Biochemist: A tryptophan sits among the helices of this site. It belongs to our target, a cytoplasmic protein from the Brucella/Ochrobactrum group, possibly just one domain of it.

The target sequence is: MIMKQTNIFDEFQISLLVRQHGWSNLLLVLPDSTHMTPVSDAYSNVVNDILACCHSAIENYQHTQPFYDEPGGSVWKLTPDPVMKHLVRIRIYDLSGKAGEYSDADLITPAVDFLAKRKHLLLNLMMELWRTRLLYADASFQKDRQEFPHHRFESIWNKWSQANIGCPFALPSR

The starting design, a 63-residue minibinder, is: GIRRYSYEIGEFEILEVIDVPLENVLEEMEKVVSENPGRIVSLQLFRIAKRRYLIVATLKKPN

How do they meet?

Structural biologist: The binder's first helix lies against target residues including that tryptophan, W130, and M127, R131 and L134, with the third and fourth strands also touching the site. All structures and outcomes here are computed, not measured, so the predicted effects on binding may be mistaken.

Biochemist: What does the mutation Y53L do in the first round?

Structural biologist: It is predicted to be very harmful. Y53, on the binder's fourth strand, rests against the target's M127; with leucine, no reliable complex emerges. A broad ring may cover methionine in a way the shorter side chain cannot.

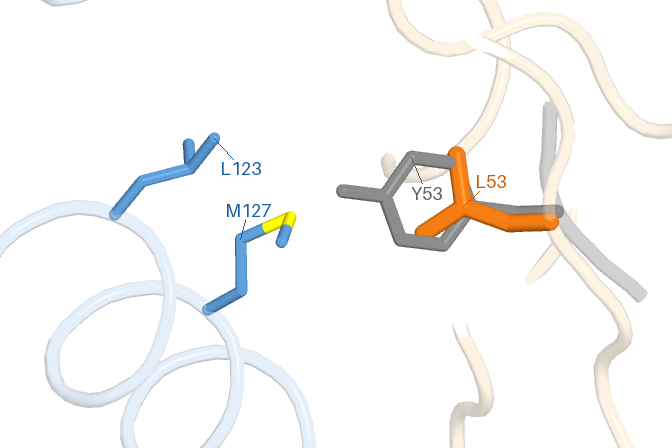
Y53L beside the target's L123 and M127, with the old side chain gray, the new one orange and target residues blue. Each close-up shows one of several predicted models, with close polar atoms joined by dashes; the text counts only contacts that most of the models share.

Biochemist: And V17K+L26I?

Structural biologist: The pair underperforms the starting design in silico. Binder position 17, on the second strand, has no lasting target contact either way. On the helix, L26 touches the target's W130, W157 and F169, whereas I26 trades W157 for M127 and P172. Binder R47 gains a backbone hydrogen bond to target Q13, but L22 and Y53 leave M127. Neither mutation can be singled out.

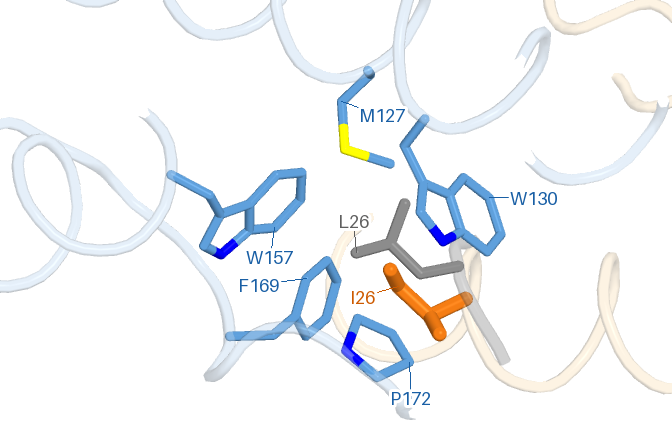
L26I with the target's M127, W130, W157, F169 and P172.

Biochemist: What about E30N+L45K?

Structural biologist: That design is far less likely to bind, by the model, and has no convincing pose. Originally, the helix's E30 lies against target L134 and the third strand's L45 against target M127. A charge beside that greasy methionine could be costly, though shortening E30 may also matter.

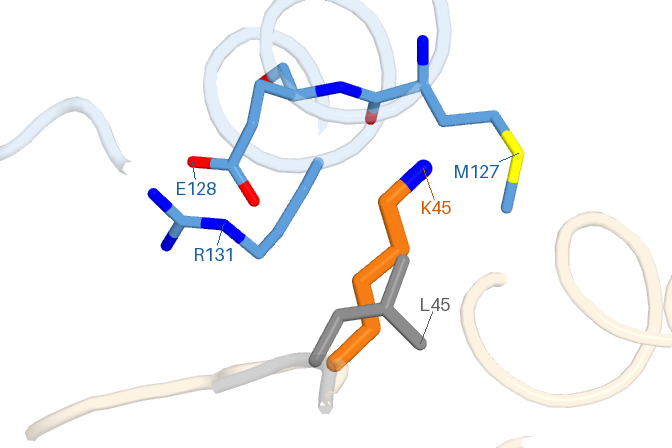
L45K laid onto the earlier design's pose, near the target's M127, E128 and R131.

Biochemist: How does L22I+L26M fare?

Structural biologist: It underperforms in silico. At helix position 22, isoleucine keeps the target's L123 and P168 but loses M127. M26 keeps W130 and F169 while exchanging W157 for P172. Binder M29 gains W130, and Y53 loses M127. Both replacements are hydrophobic, so shape may be the problem. The starting design remains the best design so far.

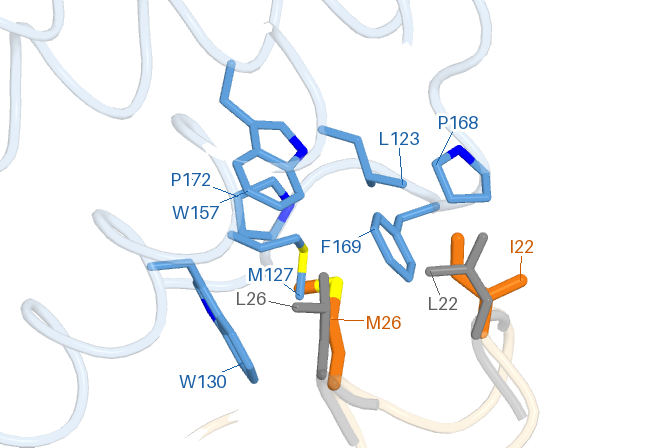
L22I+L26M among the target's L123, M127, W130, W157, P168, F169 and P172.

Biochemist: What happens with L43F?

Structural biologist: This mutation is predicted to be helpful and is carried forward. On the third strand, both residues form a backbone hydrogen bond to the target's R131 and nestle against R131, L134 and L135. The ring probably covers the leucines and the arginine's hydrocarbon stem more fully. Binder E30 also picks up contact with target W130.

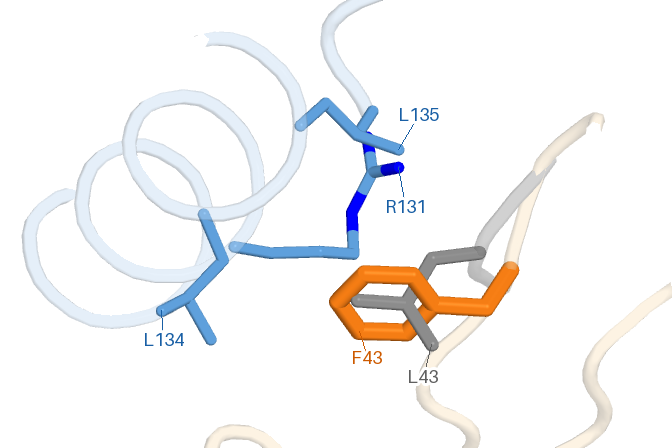
L43F against the target's R131, L134 and L135.

Biochemist: And K60L on that design?

Structural biologist: It is predicted to be harmless, leaving things about level. Neither residue at this fourth-strand position steadily touches the target, so the added hydrophobicity presumably has nothing to engage. K60 stays.

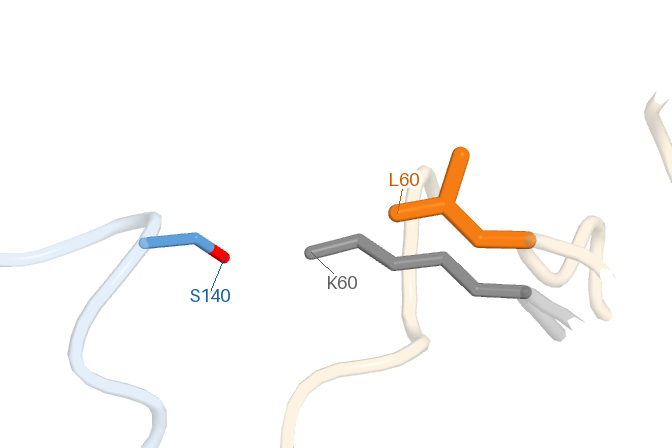
K60L with the target's S140.

Biochemist: What does L26I do by itself?

Structural biologist: It outperforms the best design so far in silico and is kept alongside F43. Isoleucine retains the target's W130, W157 and F169 and adds M127, although binder V25 loses M127 and E30 loses W130. Its branch near the backbone may suit this hollow. The earlier pairing had K17 and lacked F43, so either difference could account for the contrast.

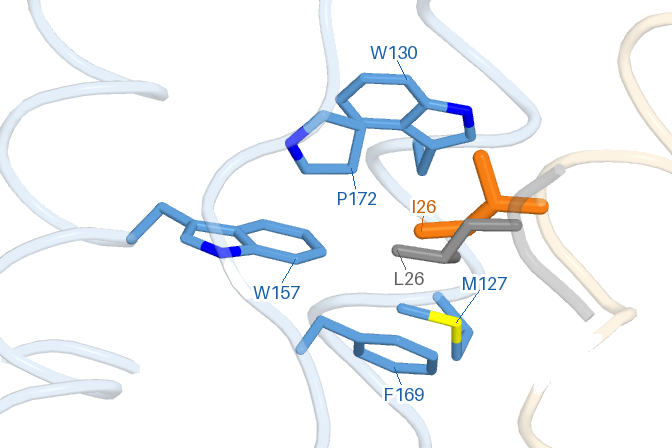
L26I surrounded by the target's M127, W130, W157, F169 and P172.

Biochemist: Now I26L+M29I?

Structural biologist: By the model, binding becomes far less likely. The binder's I26 sits in its hydrophobic hollow and M29, a helical turn along, lies on the target's W130 and R131; the variant finds no dependable pose. Since L26 docked in earlier designs, I suspect M29I, though this round doesn't isolate it.

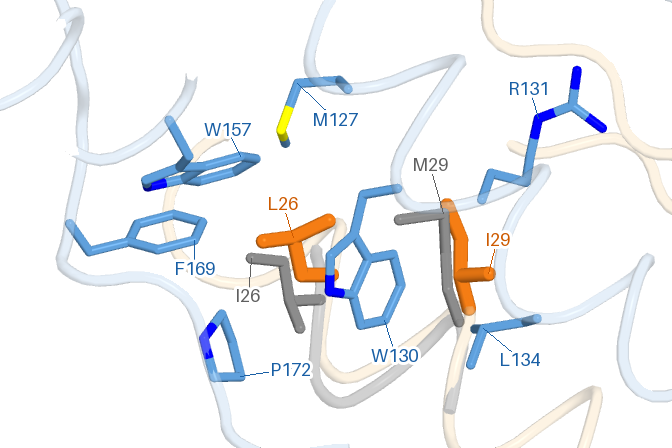
I26L+M29I with the target's M127, W130, R131, L134, W157, F169 and P172.

Biochemist: What comes of E30D+R47Q?

Structural biologist: The pair is predicted to be very harmful. Beforehand, binder E30 touches target L134, and R47 on the third strand has a backbone hydrogen bond to target Q13; afterwards, the docking is uncertain. Aspartate is shorter and less comfortable in helices, while glutamine removes a charge near the target's acidic D10. Either could contribute.

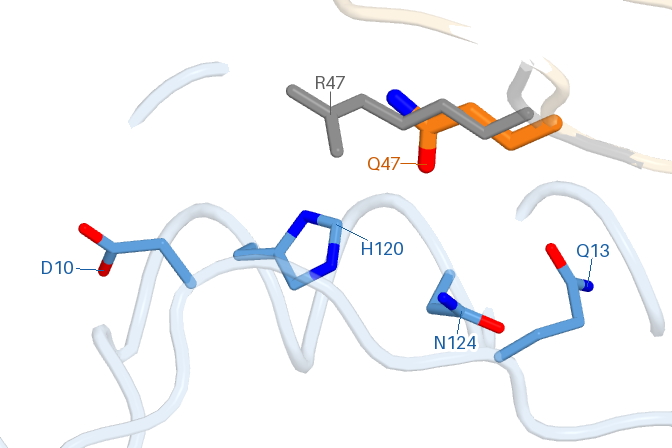
R47Q near the target's D10, Q13, H120 and N124.

Biochemist: How about M29L?

Structural biologist: It badly underperforms in silico. The binder's methionine spans the target's W130 and R131, but leucine yields no trustworthy complex. A slender, flexible chain may fit where a branched one cannot, which would also agree with the round containing M29I.

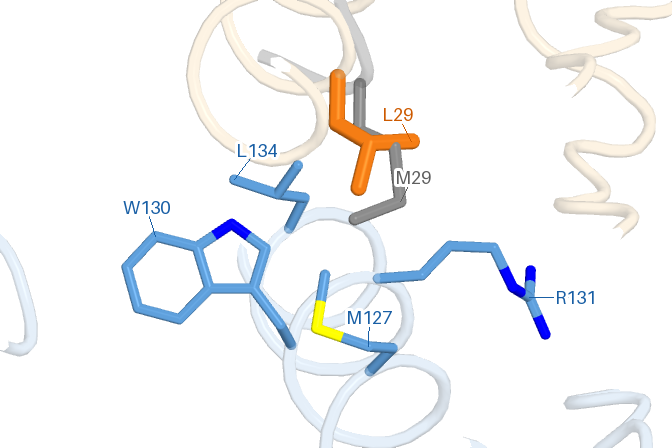
M29L beside the target's M127, W130, R131 and L134.

Biochemist: And V33S?

Structural biologist: The model makes this variant far less likely to bind. V33, further along the binder's helix, touches target L134, and with serine the design has no settled placement. Lost hydrophobic contact is a tempting explanation, but without a pose it is only a guess about this particular sequence.

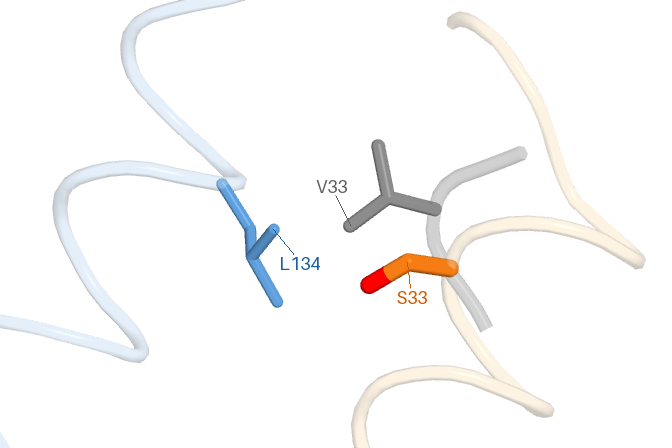
V33S next to the target's L134.

Biochemist: What does F43W do?

Structural biologist: Tryptophan is predicted to be very harmful here. The binder's F43 fits against the target's R131, L134 and L135, whereas W43 gives no credible docking. The double ring may be too bulky for that space.

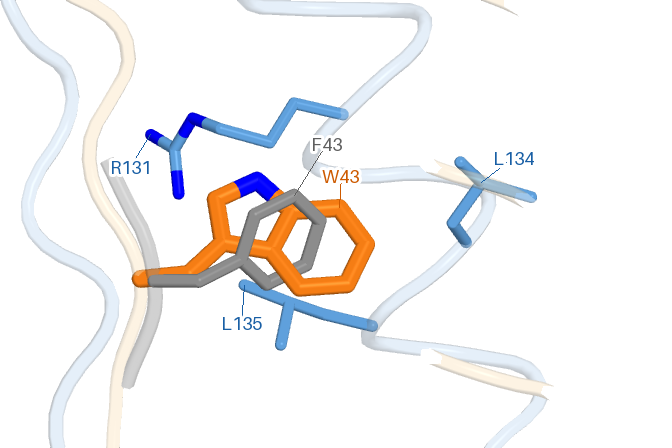
F43W laid onto the earlier design's pose, against the target's R131, L134 and L135.

Biochemist: And F43M?

Structural biologist: It underperforms in silico, so F43 stays. Methionine preserves the backbone bond to target R131 and touches L134 and L135, but no longer lies along the arginine. Binder M29 shifts from W130 to L134, and G38 gains a backbone hydrogen bond to target D138. That apparently doesn't repay the loss of the ring.

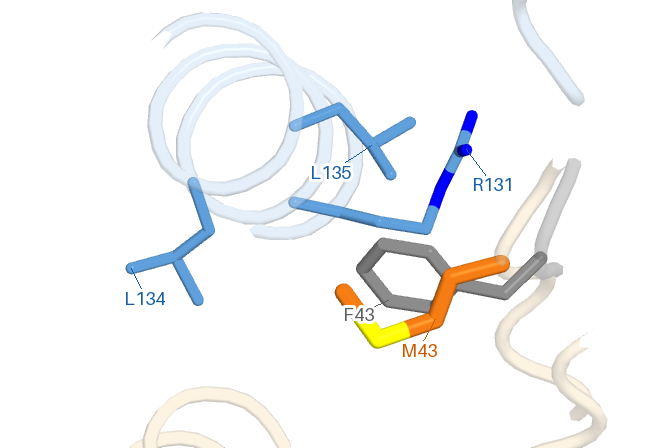
F43M with the target's R131, L134 and L135.

Biochemist: What about F12N+V33S?

Structural biologist: This design is more likely to bind, by the model, and both mutations are carried forward. Binder position 12, in a loop, has no persistent target contact before or after, and S33 still touches target L134. Binder E30 gains a hydrogen bond to W130 and V25 regains M127, while L22 loses L123. Since V33S alone fared so poorly, its effect evidently depends on position 12, but the contacts don't reveal why. F12N is not tested alone.

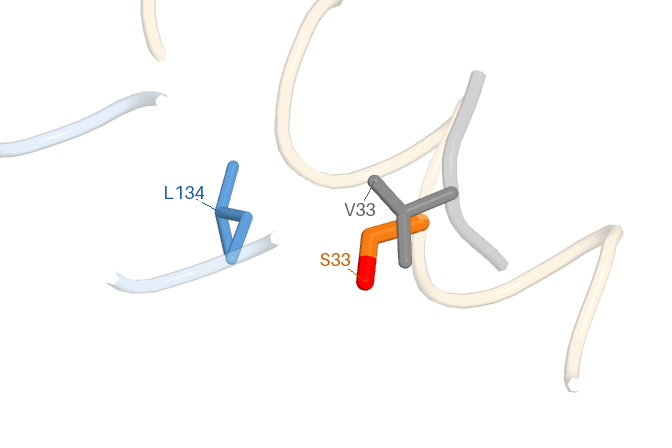
V33S alongside the target's L134.

Biochemist: How does F43Q fare on that background?

Structural biologist: It underperforms by a wide margin in silico. Glutamine keeps both the backbone bond and contact with target R131, yet abandons L134 and L135. Binder I40 also loses target F141, though L22 recovers L123. A polar amide seems a poor cover for the leucines, and the backbone bond looks insufficient by itself.

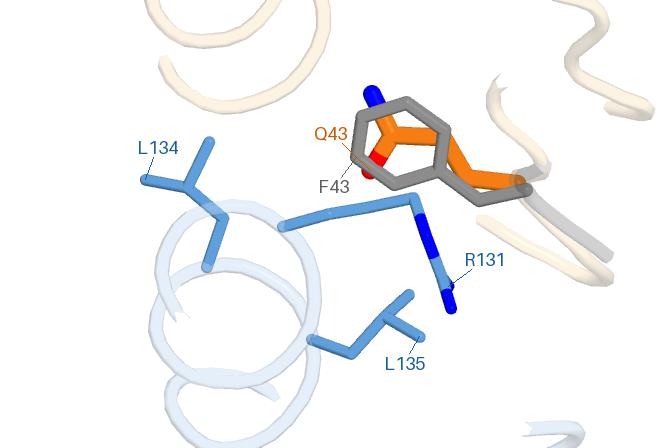
F43Q beside the target's R131, L134 and L135.

Biochemist: And I26L alone?

Structural biologist: It is predicted to be harmless, about even with the best design so far, which keeps I26. Leucine holds the target's W130, W157 and F169 but releases M127. Binder Y53 now touches M127, and E30 forms a salt bridge with target R133, perhaps compensating. Isoleucine's earlier advantage therefore seems to depend on context.

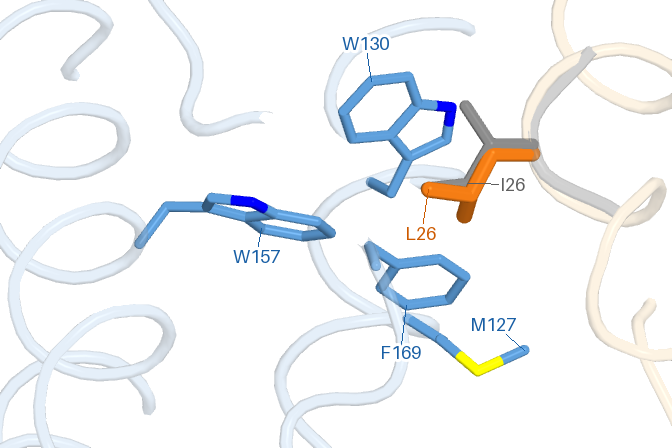
I26L among the target's M127, W130, W157 and F169.

Biochemist: What happens with I40R+Q44F?

Structural biologist: Binding is much less likely, by the model, with no well-defined pose. The binder's loop residue I40 had rested on target F141, while Q44 on the third strand only grazed the target's S15, L16, L17 and R131. Arginine could spoil a hydrophobic contact, or phenylalanine could crowd the target's strand; the two can't be separated.

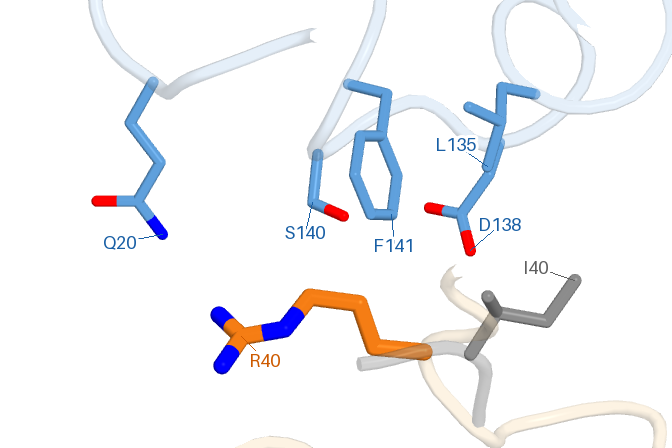
I40R laid onto the earlier design's pose, near the target's Q20, L135, D138, S140 and F141.

Biochemist: And F43L?

Structural biologist: It is predicted to be harmful. Leucine keeps the backbone bond and the same target neighbors, R131, L134 and L135. However, binder M29 loses W130 and E30 loses L134, while L22 regains L123. Together with the gain from L43F, this suggests that the ring fills the space better and may help seat the helix.

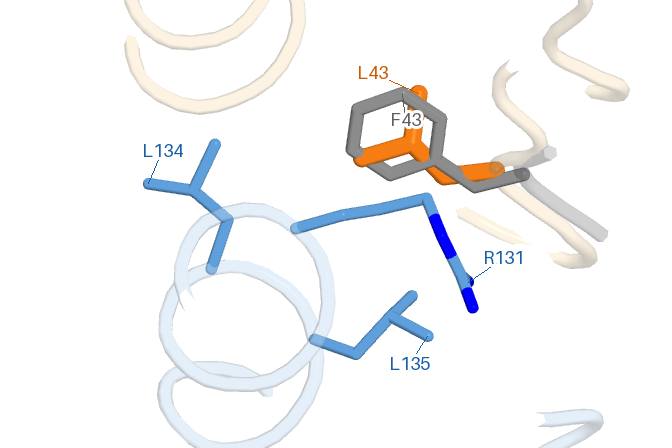
F43L against the target's R131, L134 and L135.

Biochemist: Which design is best overall?

Structural biologist: The one carrying F12N+L26I+V33S+L43F. It far outperforms the starting design in silico, and its interface is predicted with confidence.

Its sequence is: GIRRYSYEIGENEILEVIDVPLENVIEEMEKVSSENPGRIVSFQLFRIAKRRYLIVATLKKPN

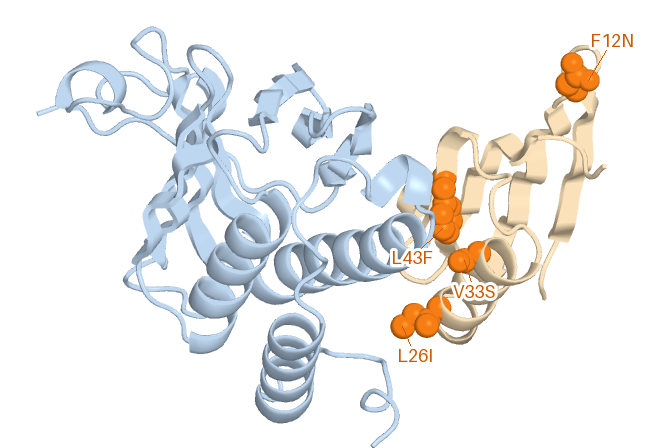
The whole final complex, with the target pale blue, the binder pale orange and the side chains that differ from the start as orange spheres.

Biochemist: So what does this target want from a binder?

Structural biologist: The predictions favor a largely hydrophobic face, closely matched in shape. Binder position 43 does best with phenylalanine over the target's R131, L134 and L135, plus a backbone hydrogen bond to R131. Position 26 suits isoleucine or leucine against target W130, W157 and F169, and position 29 favors methionine across W130 and R131.

Around these, the binder's L22, V25, L45 and I40 cover the target's P168, F169, M127 and F141. Binder E30 hydrogen-bonds to target W130, and R47 to Q13 and the backbone of D10, although none of these supporting positions is tested alone.

The predictions argue against tryptophan or glutamine at binder position 43 and, less strongly, leucine or methionine there. They also disfavor leucine at 29 or 53, and serine at 33 unless N12 accompanies it. Charged residues at 40 and 45 deserve caution, though that evidence comes only from paired mutations.